# Side-chain changes in a minibinder against a SnoaL-like protein

The target was a SnoaL-like domain-containing protein from Actinomycetota, possibly one domain of a longer chain. Its binding site was a largely hydrophobic stretch of beta strands, bordered by loops and charged residues.

Target sequence: MTEYEKALRPEDITRLFVERSNAGDAAGVAALYEEDAVLAYPPGRRTVGREAIRALWEKVLANAPTFRPETPLPTLISGDLALTSTPPSDGAGARAQVARRQPDGSWLRVLDQPEFVTPTD

Starting minibinder, 66 residues: SDDDAEDAAALAKIDAIEEEFEEAMEEEFEYYRERKPPEEVEELERNHRRARKAVREVFRFFRRAV

Computed backbone of the complex, before any changes:
Amino acid sequence: MTEYEKALRPEDITRLFVERSNAGDAAGVAALYEEDAVLAYPPGRRTVGREAIRALWEKVLANAPTFRPETPLPTLISGDLALTSTPPSDGAGARAQVARRQPDGSWLRVLDQPEFVTPTD
Amino acid sequence: SDDDAEDAAALAKIDAIEEEFEEAMEEEFEYYRERKPPEEVEELERNHRRARKAVREVFRFFRRAV
């Protein structure tokens, strides 16, 4: 089974998310989330838990979308929590997440709001 | 209903994470305030207030997602 690169910094999660989404790897995307993470997607709903996030992303990736690399805003870290975000871009609103430091020093998402300003679709 | 119960559980988790984040921010702020030279304290306080505001705004959006 594939060994996934661990996110050593909170902002690495954003890069890995794009890379794994473009590779069509829903399991690898889900592996960026804690087991009980909350993802505010699709619009109007919350998807709770790594397994539900994987199933959701399998559907999202079935259309083979292309995700662009993003330049995140500076990360706010305090204790074992980090707030990461990405600015609005053409056709997409800002995105924000909270990540938590794991016992092994890597980071996973616990909260994710991928489109909280203006959804394009 | 089941949908209401699931939503309440998610909102409780969001609230708990915000509390944890804000407590960590306050502890870090107090740690540095006690150790920084006086001339750096004003900027530390401004940055702390900005960071707290940013966290509150983002967590407001986390609650609005549904």

The binder laid two helices across this site. Its I14, I17, F21, F59 and F62 covered the strands, while its D7, K13 and E20 formed salt bridges with target R46, D36 and R100, respectively.

No experiments stand behind these structures or binding outcomes; all are predictions. Each trial altered the current lead, the best design up to that point, and every change refers to a binder residue.

## Trial 1: V66W

V66W left the modelled interaction about as strong as before and was not kept. At the binder's tail, tryptophan lay against target G44 and R46 just as valine had, so the larger side chain found no new partner.

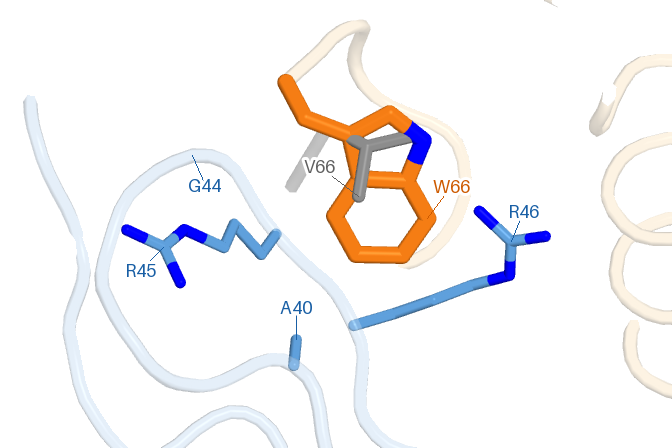
V66W beside target G44 and R46, with the old side chain gray, the new one orange and target residues blue. Here and below, any dashes link polar atoms that lie close in one sampled model; the discussion ignores those that don't recur across predictions.

## Trial 2: A10E, K13Y and E28L

A10E, K13Y and E28L made a far poorer predicted binder. In helix 1, A10 had grazed target R46, K13 had paired with target D36, and E28 had hydrogen-bonded to target S78. The variant could not be placed reliably. Losing those polar pairings may have mattered, but no change was tested alone.

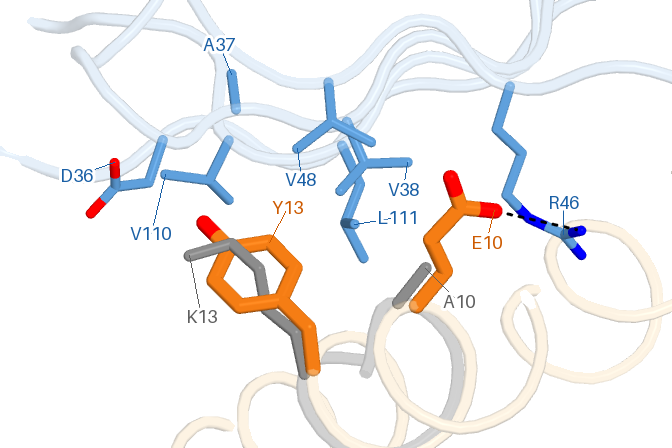
K13Y and A10E near target D36, V38 and R46.

## Trial 3: F21D

With F21D, the modelled interface deteriorated sharply. The phenylalanine had reached from helix 1 into a patch formed by target L76, S78, L81, A82, L83 and V98. With aspartate, no dependable binding arrangement emerged, probably because burying a charge among hydrophobic residues strips away its water without supplying a partner.

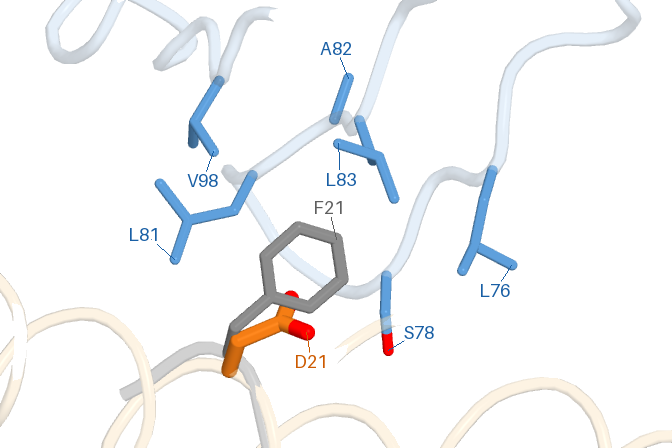
F21D, laid onto the earlier design's pose, among target L76, L81, L83 and V98.

## Trial 4: E57F

E57F strengthened the modelled interaction, and the variant became the current lead. The helix 2 glutamate had lacked a steady partner, whereas phenylalanine brushed target F116. Elsewhere, binder E28 settled against target S78 and hydrogen-bonded to the G79 backbone, and binder F61 gained a backbone hydrogen bond to target Q113. With so light a ring contact, some of the benefit may have been indirect.

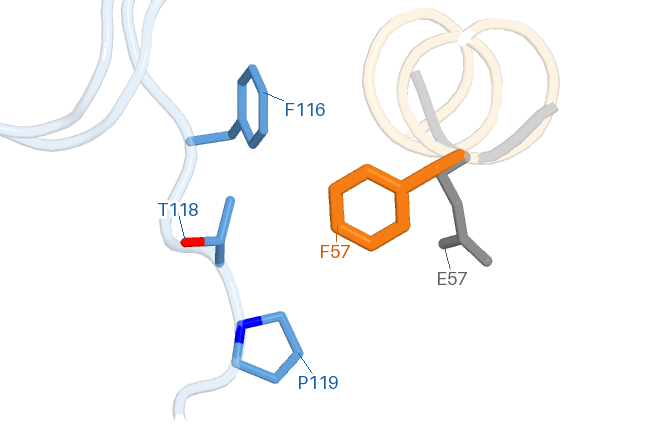
E57F near target F116, T118 and P119.

## Trial 5: K13R, F57R and F61E

The modelled interaction became much weaker with K13R, F57R and F61E. Binder K13 had contacted target D36, but arginine sat close to target R100, where like charges probably repelled. The other changes replaced rings touching target F116 with charged side chains: binder R57 found no steady partner, and E61 only skimmed target Q113.

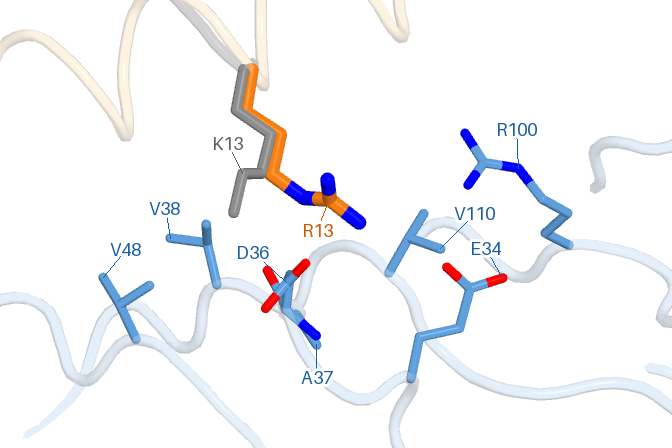
K13R near target D36, V38 and R100.

## Trial 6: D7G, E20I and V66Y

D7G, E20I and V66Y gave a poorer predicted binder. The helix 1 changes removed the salt bridges to target R46 and R100, although isoleucine still rested on target L81. At the tail, a backbone hydrogen bond with target G44 gave way to tyrosine packing against target F116. That packing apparently did not repay the lost polar contacts.

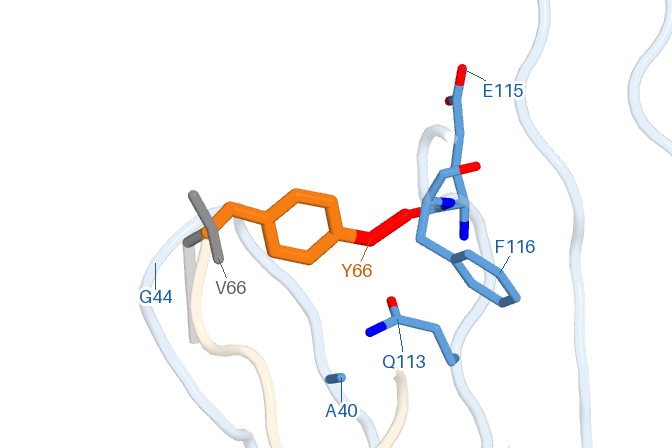
V66Y near target G44, Q113 and F116.

## Trial 7: D7T, F59G and V66H

After D7T, F59G and V66H, the modelled interface deteriorated greatly, and the binder's placement became uncertain. Binder D7 and V66 had engaged target R46 and G44, while binder F59 had covered target V98 and L111. Glycine could both leave a hydrophobic gap and loosen helix 2, though its effect was not isolated.

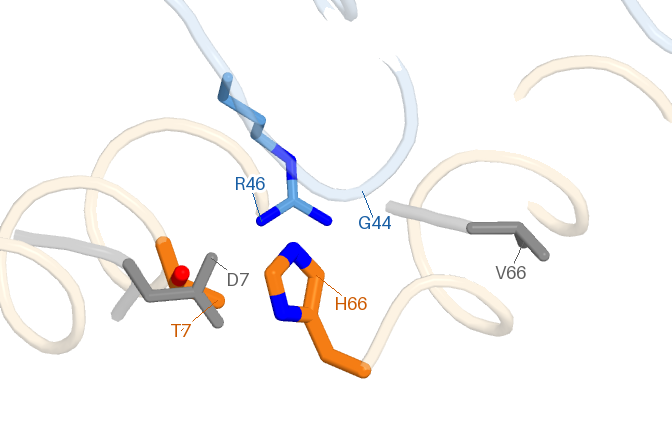
V66H and D7T, laid onto the earlier design's pose, beside target G44 and R46.

## Trial 8: F57Y, F61R and A65S

F57Y, F61R and A65S left predicted binding essentially unchanged and were not adopted. Binder R61 formed a salt bridge with target E115, and position 65 swapped packing against target G44 for a hydrogen bond to Q113. However, binder positions 57 and 61 both lost touch with target F116, so gains and losses may have cancelled.

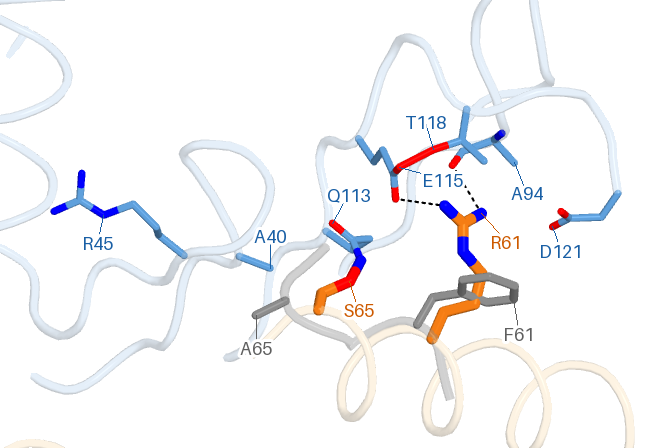
A65S and F61R near target Q113 and E115.

## Trial 9: V58A

V58A made no clear difference to the modelled interaction, so the current lead stood. Alanine in helix 2 still reached target L83, suggesting that valine's extra bulk was unnecessary. Binder V55 gained contact with target L76, while binder E28 lost its packing on target S78 and its bond to G79.

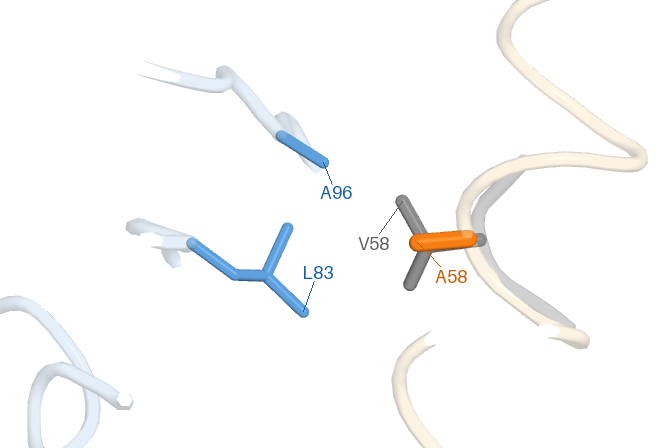
V58A beside target L83 and A96.

## Trial 10: F21L

F21L produced a comparable predicted binder and was not retained. Phenylalanine had spanned target L76, S78, L81, A82 and L83, whereas leucine lay against L81 alone. Set beside the aspartate result, this suggested that hydrophobic character mattered more here than an aromatic ring.

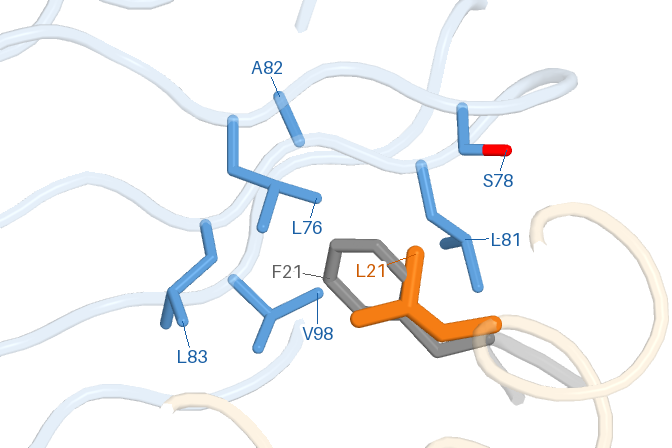
F21L among target L76, L81 and L83.

## Trial 11: D2A, D7A and V58A

The modelled interface improved with D2A, D7A and V58A, and all three were carried forward. Binder position 2 had no steady contact before or after, and A58 stayed against target L83. D7A gave up its salt bridge to target R46, but binder D3 and E6 took over that pairing. Since V58A alone had been neutral, this rearrangement in helix 1 plausibly contributed.

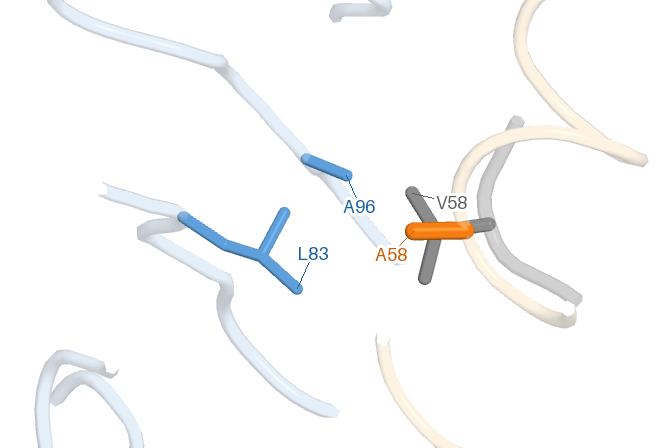
V58A next to target L83 and A96.

## Trial 12: I14W, M25N and F62M

I14W, M25N and F62M greatly weakened the modelled interaction, leaving no trustworthy placement. Binder I14 had rested on target L111, binder M25 had grazed target L76 and S78, and binder F62 had covered target A96, Q97, V98, L111 and Q113. Tryptophan may have crowded this central area, or flexible methionine may have been a poor substitute for a flat ring.

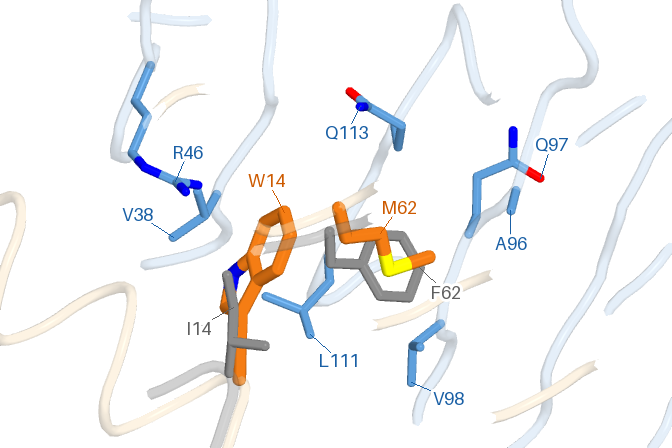
F62M and I14W around target V98, L111 and Q113.

## Trial 13: D3G, I17P and F62Y

With D3G, I17P and F62Y, the design was a much poorer predicted binder and had no well-defined pose. Glycine removed an acidic partner of target R46. Proline, which cannot donate a backbone hydrogen bond, may have distorted helix 1 where isoleucine had met target V110 and L111. Tyrosine added a hydroxyl to a ring that had occupied largely hydrophobic surroundings. Any of these could have contributed.

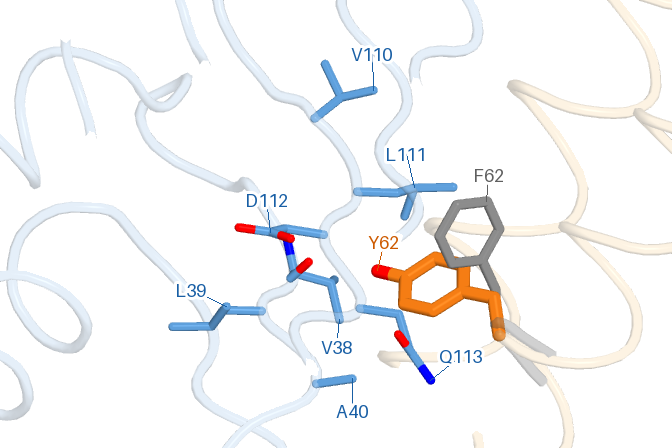
F62Y, laid onto the earlier design's pose, near target V38, L111 and Q113.

## Trial 14: F21L

F21L, repeated on the newer lead, again left the modelled interaction about level and was set aside. Contact once more narrowed from the broad patch to target L81. This time binder F62 also reached target L83, perhaps covering some of the vacated surface.

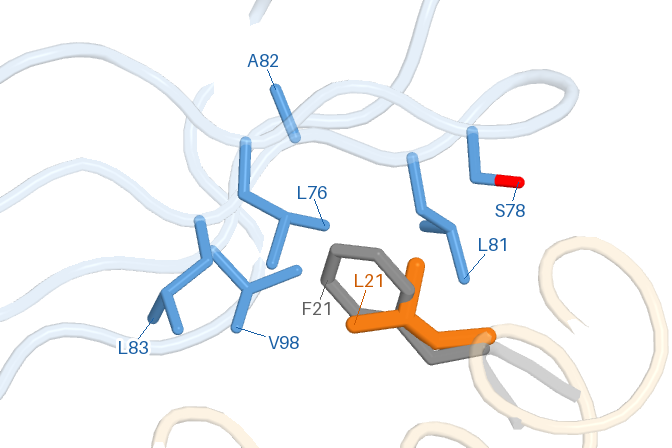
F21L near target L81, L83 and V98.

## Trial 15: A7Q, F21V and F61P

A7Q, F21V and F61P caused the modelled interface to deteriorate severely, and the binder could not be positioned with confidence. Binder A7 and F61 had only brushed target R46 and Q113, respectively, so those contacts offered little explanation. More plausibly, valine was too short for the patch around target L81, proline disrupted helix 2, or both.

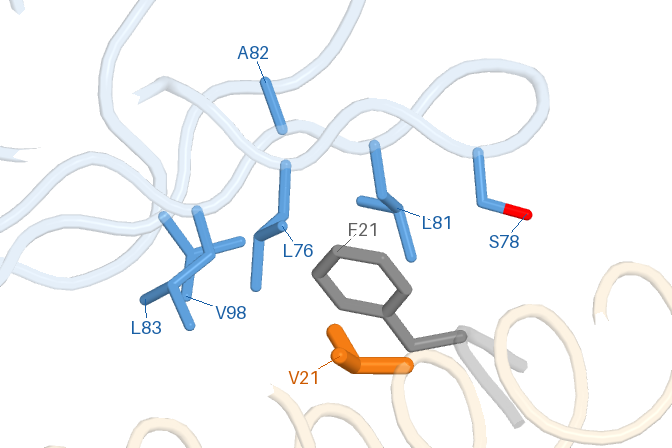
F21V among target L76, L81, L83 and V98.

## Trial 16: P38G, F61G and A65S

P38G, F61G and A65S yielded a better predicted binder, which became the current lead. Serine hydrogen-bonded to target Q113, where alanine had only packed. Binder position 61 traded a faint contact with target Q113 for one with F116, position 38 remained without a steady partner, and binder F62 gained target D112. The new bond may have helped, but it had also appeared in trial 8 without a net gain.

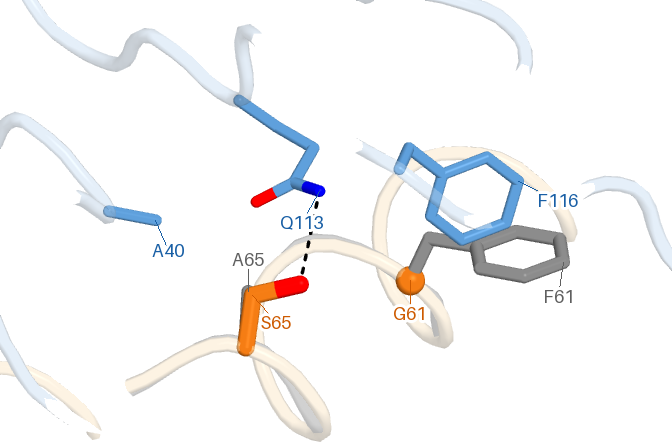
A65S and F61G near target A40, Q113 and F116.

## Trial 17: E6D, F21W and A24T

E6D, F21W and A24T made the modelled interaction far weaker, and the binder shifted. The shorter aspartate lost glutamate's contacts with target R46 and V48, including the salt bridge. Tryptophan met target L83 and V98 but left the rest of phenylalanine's patch, while threonine kept alanine's contact with target S78. An oversized ring may have displaced helix 1, though the changes were not separated.

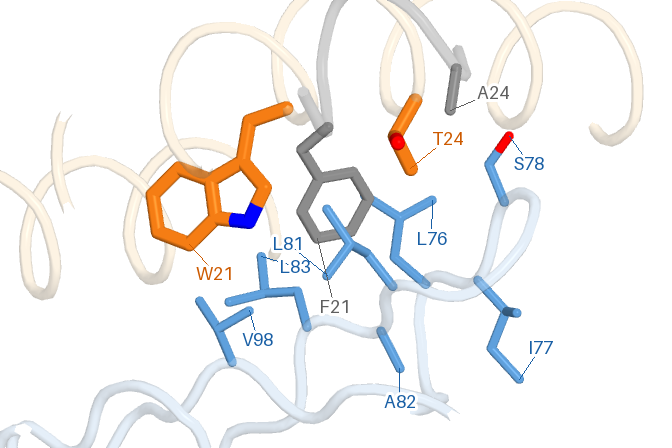
F21W and A24T near target S78, L83 and V98.

## Trial 18: D3E, E20R and F57L

The modelled interface deteriorated steeply with D3E, E20R and F57L. Binder R20 still lay on target L81, but the charge reversal removed the salt bridge to target R100. D3E preserved charge yet lost the bridge to target R46. Binder F57 had by now settled against target F116 and P119, whereas leucine only grazed P119. All three losses may have counted.

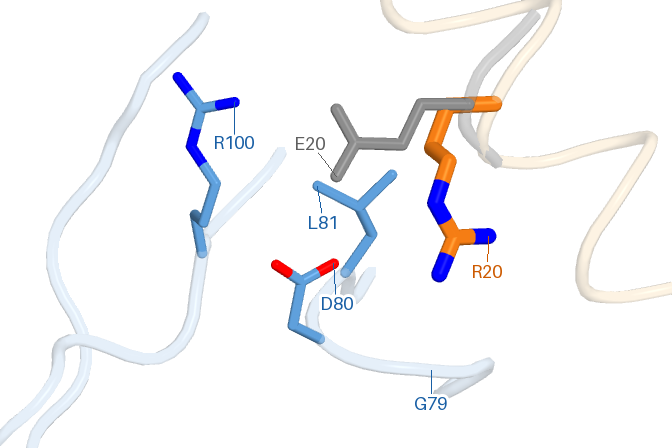
E20R beside target L81 and R100.

## The final design

The best design came from trial 16 and was a far better predicted binder than the start, with a confidently modelled interface. It carried D2A, D7A, P38G, E57F, V58A, F61G and A65S.

Final sequence: SADDAEAAAALAKIDAIEEEFEEAMEEEFEYYRERKPGEEVEELERNHRRARKAVRFAFRGFRRSV

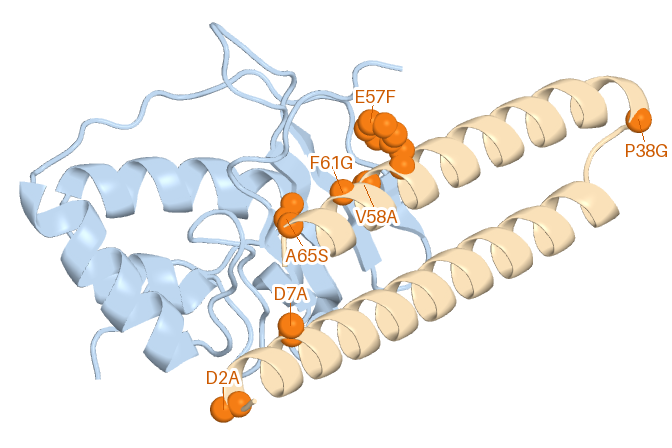
The final complex, with the target pale blue, the binder pale orange and side chains that differ from the start as orange spheres.

## What this target wants from a binder

The predictions favored a hydrophobic center: binder I14 and I17 against target L111, binder F59 and F62 over target V98 and L111, and binder F21 in the patch around target L81. Position 21 accepted leucine but not aspartate. Evidence for the other central positions came only from contacts and combined changes.

At the rim, the models favored acidic binder residues facing target arginines, with D3 and E6 at R46 and E20 at R100. Binder K13 paired with target D36, and binder E28 bonded to target S78 and G79. Along helix 2, phenylalanine at 57, beside target F116, was the only change to help by itself. Alanine sufficed at 58, serine at 65 suited target Q113, and position 61 needed no ring.

The predictions argued most directly against burying a charge at binder position 21. Less certainly, because the changes came in groups, they disfavored arginine near target R100, proline within the contacting parts of the helices, tryptophan in the center, and cutting central rings down to valine or glycine.